# Designing a minibinder against a Gaiella antibiotic biosynthesis monooxygenase

The binder covers a helix, a neighbouring strand and a short loop of an antibiotic biosynthesis monooxygenase from Gaiella sp. The surface is largely polar, mixing arginines and acidic residues with serines and threonines. All structures and binding effects here are computer predictions, not measurements.

Target sequence: MFARVTTYELEEGRASESIDVFEPAIGRIRDLDGFVDAYFLVERDGRHAVTMTLWETLDTMERSRVSASSARTEAARDAGAEVTSTYELEVGIHSGASDAGRAMLGGRSRM

Starting minibinder: SNDKDVVIGDFIATDKDGKEYKAQAAFDKKYGLAGVAIRDGARQIDVLISTDMTAEEFIAWAKTLSYDEIMEIKKAQ

Computed backbone of the complex, before any changes:
Amino acid sequence: MFARVTTYELEEGRASESIDVFEPAIGRIRDLDGFVDAYFLVERDGRHAVTMTLWETLDTMERSRVSASSARTEAARDAGAEVTSTYELEVGIHSGASDAGRAMLGGRSRM
Amino acid sequence: SNDKDVVIGDFIATDKDGKEYKAQAAFDKKYGLAGVAIRDGARQIDVLISTDMTAEEFIAWAKTLSYDEIMEIKKAQ
């Protein structure tokens, strides 16, 4: 699994105001082959924001680049944001609560 | 799938000091989008390019670009 991580700076205190602007940008890429998930992260009462998009394979992440770049450029312009970095990374650790984990724990003693 | 409409060409973009960067030219035929991505380690620089070229023409042309030429295109935007 692979991630593209982009960082942004907005005007001070305005990161949360950009949520509505970035939502359509994520919508443009969610139907691309290999798309897994996306997060738009904002500093509360601050200027920093981050997108993280997850892709099944390196190939699908790379094939998404031009569409992701277009969506990001449009959203950044509309939000008055500066793109400060973009990184493409392999996911080394992906950990979270799972239904399989809960089911195993739940099956022991919840009767 | 919309990904079958994306034409990709990998190349090396070289700067004026001779440093080599892995680069990718891409053209999305479905949306008419064209651009170049340059890698510097894990960091990526993306440059969208407006063009009337076909996908194959764009890829062939983009592969001739130096790092500095790509950065000049980025600045002009």

The 77-residue binder lays its sheet across target helix residues E62 to T73, and pairs backbone to backbone with target T86 and E88. Every swap is made in the binder, on the best design so far, called the incumbent.

## 1. L33T and R39M

L33T and R39M, both in strand 3, together improve predicted binding. Threonine keeps leucine's contact with target S70. Binder R39 formed a salt bridge and a hydrogen bond with target E88, but sat near the like-charged target R65. Methionine lies against both without a charge, which may relieve repulsion, though neither swap is tested alone. This mutant becomes the incumbent.

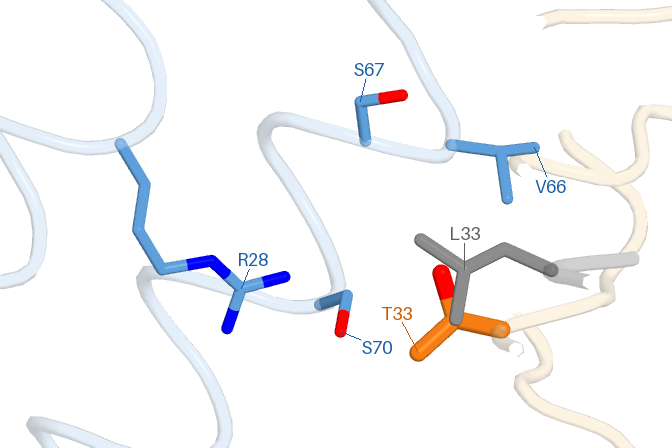
L33T near target R28, V66, S67 and S70, with the old side chain gray, the new one orange and target residues blue. Throughout, dashed lines are the polar contacts of just the one model drawn; the discussion ignores those that don't recur across predictions.

## 2. L48Y

L48Y, in strand 4, is predicted to be strongly deleterious. Leucine rests on target S69, S70 and T73, whereas tyrosine keeps only S70. The flat ring probably fits this patch of helix less well than a branched side chain. Leucine stays.

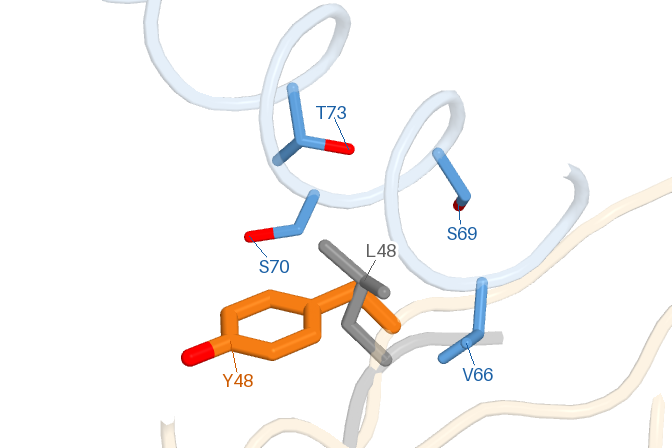
L48Y with target V66, S69, S70 and T73.

## 3. D10N

With D10N in strand 1, the binder is predicted to bind more tightly. Neither residue touches the target consistently, so the contacts do not explain the gain. The swap removes a negative charge while preserving size, and it is carried forward.

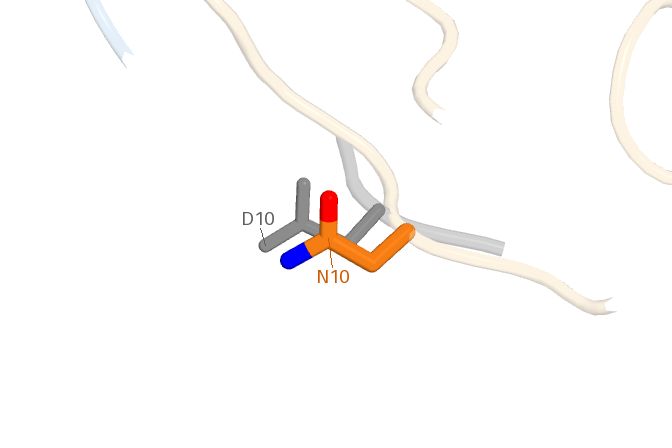
D10N, with no target residue close enough to draw.

## 4. R43Q

R43Q, in strand 4, leaves predicted binding essentially unchanged. Glutamine still leans on target Y87 but loses arginine's hydrogen bond to the target T84 backbone, suggesting that this bond is dispensable. The incumbent stands.

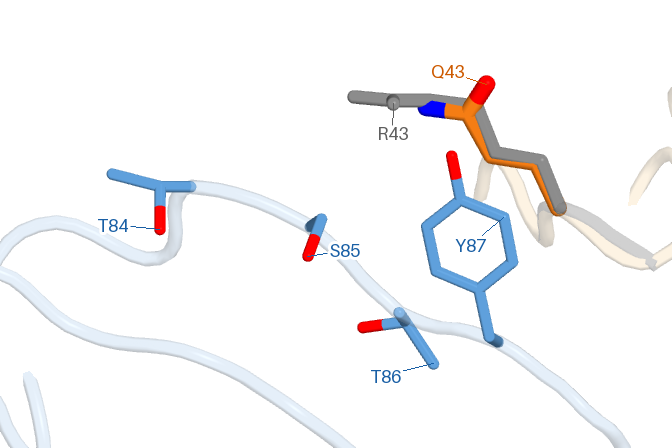
R43Q beside target T84 to Y87.

## 5. R43H and Q44F

Combining R43H and Q44F in strand 4 sharply reduces predicted binding. Histidine keeps the same target Y87 contact that glutamine did. Phenylalanine preserves the backbone pairing with target T86 and lies against target R4, R65 and E88, but cannot make Q44's hydrogen bonds to target R72 and E88. That loss is the likelier cause, although it is not isolated. Both swaps are dropped.

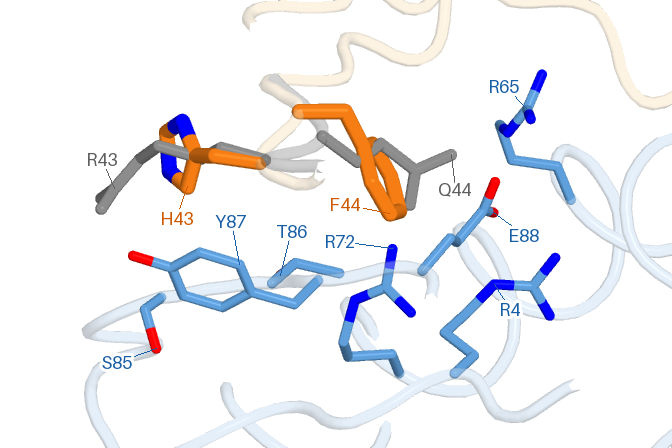
Q44F and R43H among target R4, R65, R72 and S85 to E88.

## 6. I8Q and A26I

The mutant carrying I8Q in strand 1 and A26I in strand 2 is much less likely to bind, by the model. Isoleucine at 8 lay against target R63, which glutamine only grazes. The new isoleucine at 26 touches target R65 as well as V66, while binder Q24 loses its hold on target E62 and R65. Either swap could be responsible, and neither is kept.

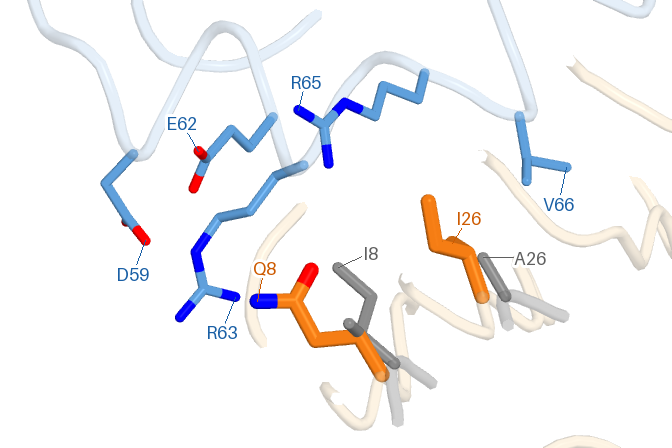
A26I and I8Q near target D59, E62, R63, R65 and V66.

## 7. A26Q and A37F

A26Q in strand 2 and A37F in strand 3 are jointly predicted to be beneficial. Alanine at 26 touched only target V66; glutamine adds contact with target R65 and hydrogen bonds to the target backbone at E62 and V66. Alanine at 37 hardly reached the helix, whereas phenylalanine covers target R65, V66 and S69. The larger side chains plausibly fill empty space, and the pair enters the incumbent.

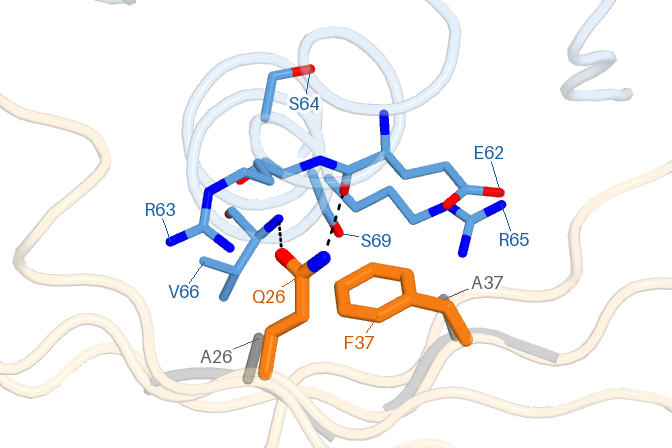
A26Q and A37F against target E62 to V66 and S69.

## 8. G35I and R43M

G35I in strand 3, paired with R43M, is predicted to impair binding. Methionine retains target Y87 and loses the T84 hydrogen bond, as the neutral R43Q did. Isoleucine presses on target V66, which glycine only skimmed, and binder L48 loses its helix contacts. Bulk at 35 may prop the sheet away from the helix. The mutant is discarded.

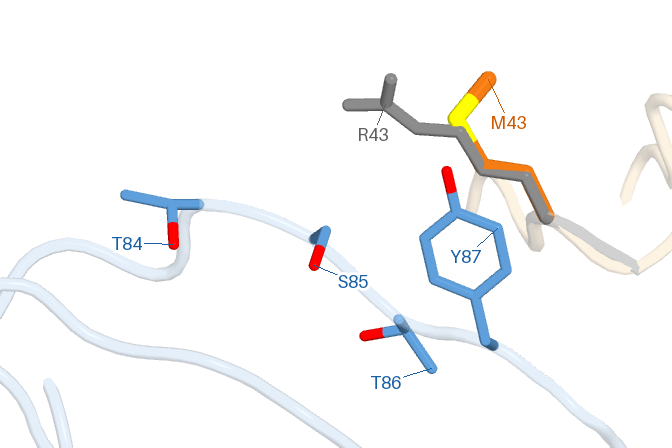
R43M beside target T84 to Y87.

## 9. Q26R and L48M

With Q26R and L48M, the design is predicted to bind far more weakly. Arginine loses glutamine's hydrogen bond to the target V66 backbone and brings a positive charge close to target R65. Methionine fails to reach target T73, and binder I8 leaves target R63. Both swaps could contribute, and the incumbent remains.

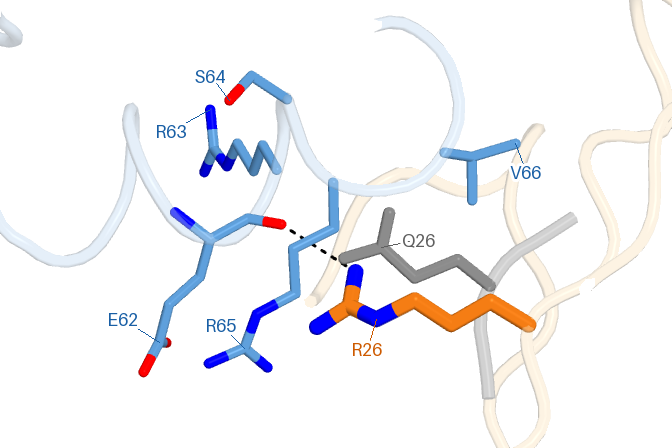
Q26R facing target E62 to V66.

## 10. K4R and L48H

Predicted binding is reduced by K4R, in the N-terminal loop, together with L48H. Lysine had no lasting target contact; arginine forms a salt bridge with target D33 but also approaches the like-charged target R63. Histidine, like tyrosine at 48, retains only target S70, and binder Q44 loses its bond to target R72. Neither swap is adopted.

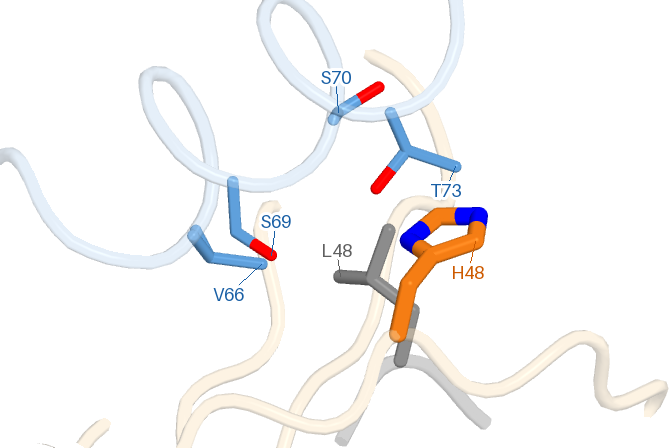
L48H with target V66, S69, S70 and T73.

## 11. V6Y and Q24V

V6Y in strand 1 and Q24V in strand 2 are together predicted to impair binding severely. Tyrosine settles against target R63, which valine only brushed, but valine at 24 cannot replace glutamine's hydrogen bond to target R65. Binder Q26 bonds to R65 instead and lets go of target V66. This rearrangement may be the cost, and the pair is set aside.

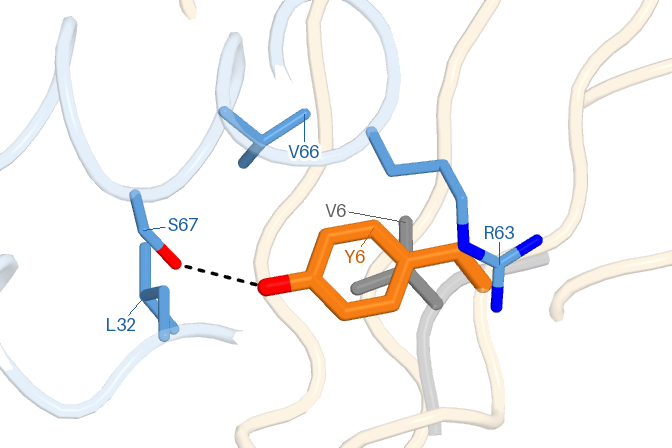
V6Y near target L32, R63, V66 and S67.

## 12. Q26K

Q26K alone greatly reduces predicted binding. Lysine keeps the hydrogen bond to target E62, but loses the one to V66 and the contact with R65. As in the Q26R mutant, binder I8 and D3 lose contact with target R63 and D33, respectively. A positive charge probably sits badly near the target's arginines, so glutamine stays.

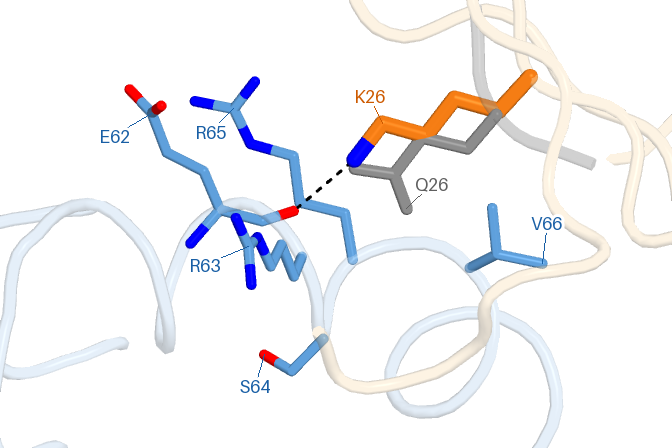
Q26K facing target E62 to V66.

## 13. D28E

D28E, in strand 2, is predicted to be neutral. Both acids only skim target V66 and S67, so the extra length adds no firm contact. Aspartate is retained.

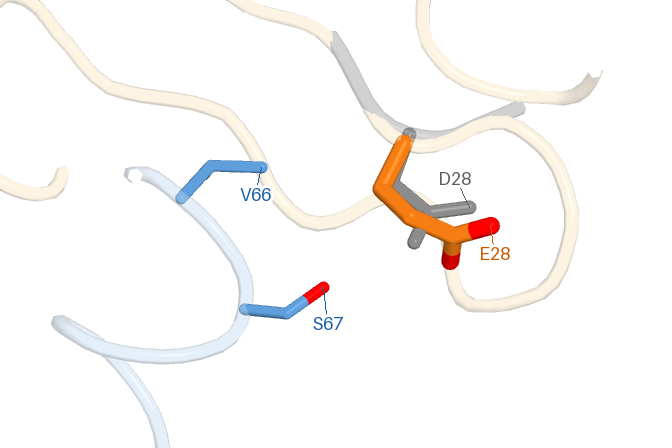
D28E near target V66 and S67.

## 14. S1F and F37Q

S1F at the N-terminus, combined with F37Q, makes the design less likely to bind, by the model. Position 1 hardly meets the target either way. Glutamine at 37 keeps target R65 but gives up V66 and S69, and binder D46 no longer rests against S69. Losing the ring's broad face is the more plausible cause. The incumbent holds.

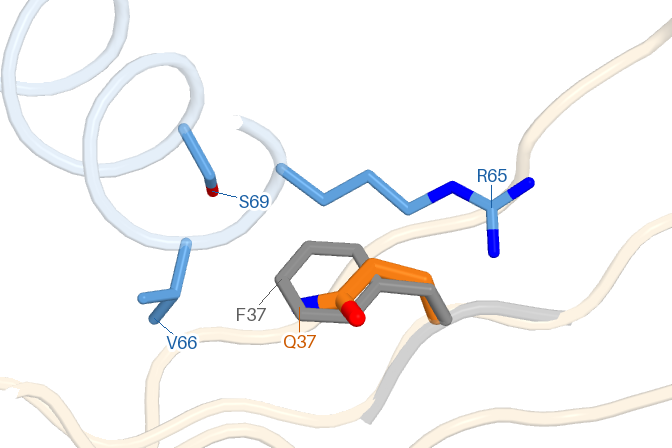
F37Q with target R65, V66 and S69.

## 15. A34R

Predicted binding is about the same with A34R in strand 3. Arginine, like alanine, makes only glancing contact with target V66, and probably points away from the interface. It is not carried forward.

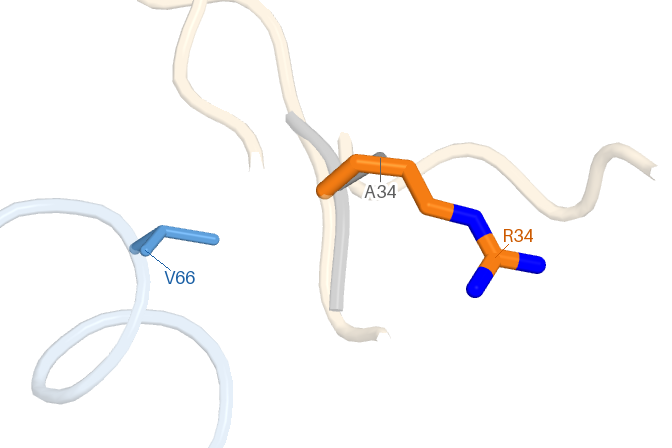
A34R near target V66.

## 16. L48A

L48A is predicted to weaken binding. Alanine only grazes target S69 and T73 and loses S70, while binder Q44 loses its bond to target R72. Since both a smaller side chain and a larger ring do worse, shape seems to matter here. Leucine is kept.

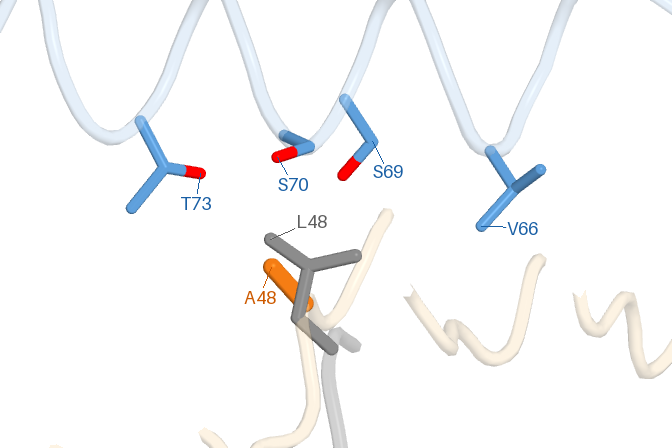
L48A with target V66, S69, S70 and T73.

## 17. D3Y

D3Y, in the N-terminal loop, has no clear effect on predicted binding. Tyrosine removes a like-charge pairing with target D33, hydrogen bonds to the target backbone at D33 and T60, and lies against target R63 and S64. These contacts bring no evident gain, so the incumbent stands.

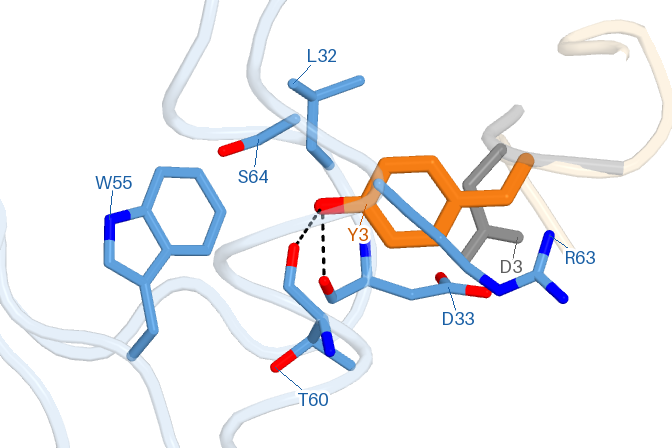
D3Y among target L32, D33, W55, T60, R63 and S64.

## 18. D3W

D3W is predicted to be neutral. Tryptophan rests on target D33 and R63, without aspartate's charge or its backbone hydrogen bond to R63. This position seems tolerant, and aspartate remains.

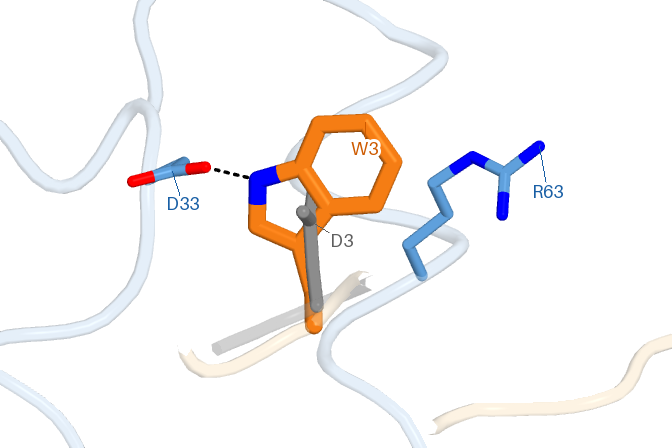
D3W beside target D33 and R63.

## 19. F37Y

F37Y leaves predicted binding effectively unchanged. The ring still covers target R65, V66 and S69. Tyrosine gains a hydrogen bond to S69 as binder D46 loses its own, which may be an even trade. Phenylalanine stays.

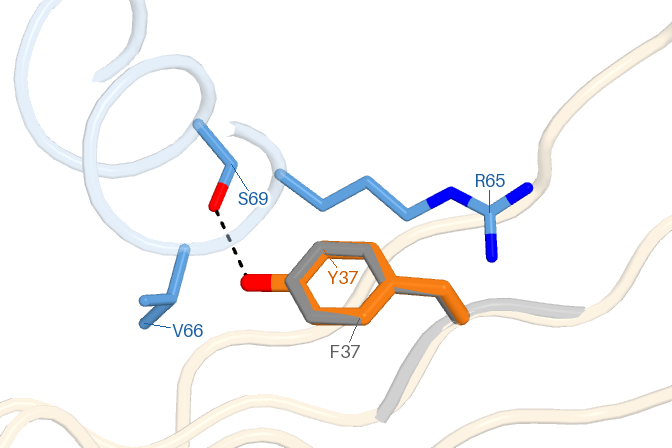
F37Y with target R65, V66 and S69.

## What this target wants from a binder

The best design is mutant 7, carrying D10N, A26Q, L33T, A37F and R39M. It is predicted to bind far better than the start, with a confidently modelled interface.

Final sequence: SNDKDVVIGNFIATDKDGKEYKAQAQFDKKYGTAGVFIMDGARQIDVLISTDMTAEEFIAWAKTLSYDEIMEIKKAQ

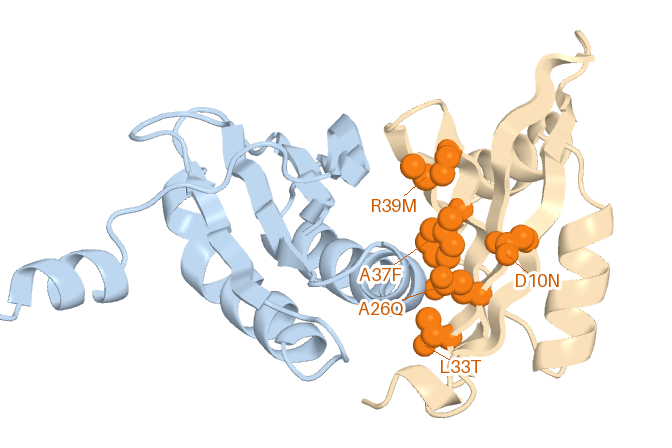
The final complex, with the target pale blue, the binder pale orange and side chains that differ from the start as orange spheres.

Against the target helix, the predictions favor glutamine at binder position 26 to hydrogen bond with the backbone, an aromatic ring at 37 over target R65, V66 and S69, and leucine at 48 across target S69, S70 and T73. At the target strand, they favor keeping the backbone pairing from binder A42 and Q44, with the Q44 side chain linking target R72 and E88. Binder D46 adds an untested salt bridge to R72.

Asparagine is preferred to aspartate at binder position 10. The case for binder I8, Q24, T33, G35, M39 and Q44 rests on paired swaps and is less certain. Positions 3, 28, 34 and 43 tolerate the single swaps tried.

The predictions argue against positive charge at 26, a ring or a very small side chain at 48, and probably bulk at 35 or nonpolar replacements for Q24 and Q44.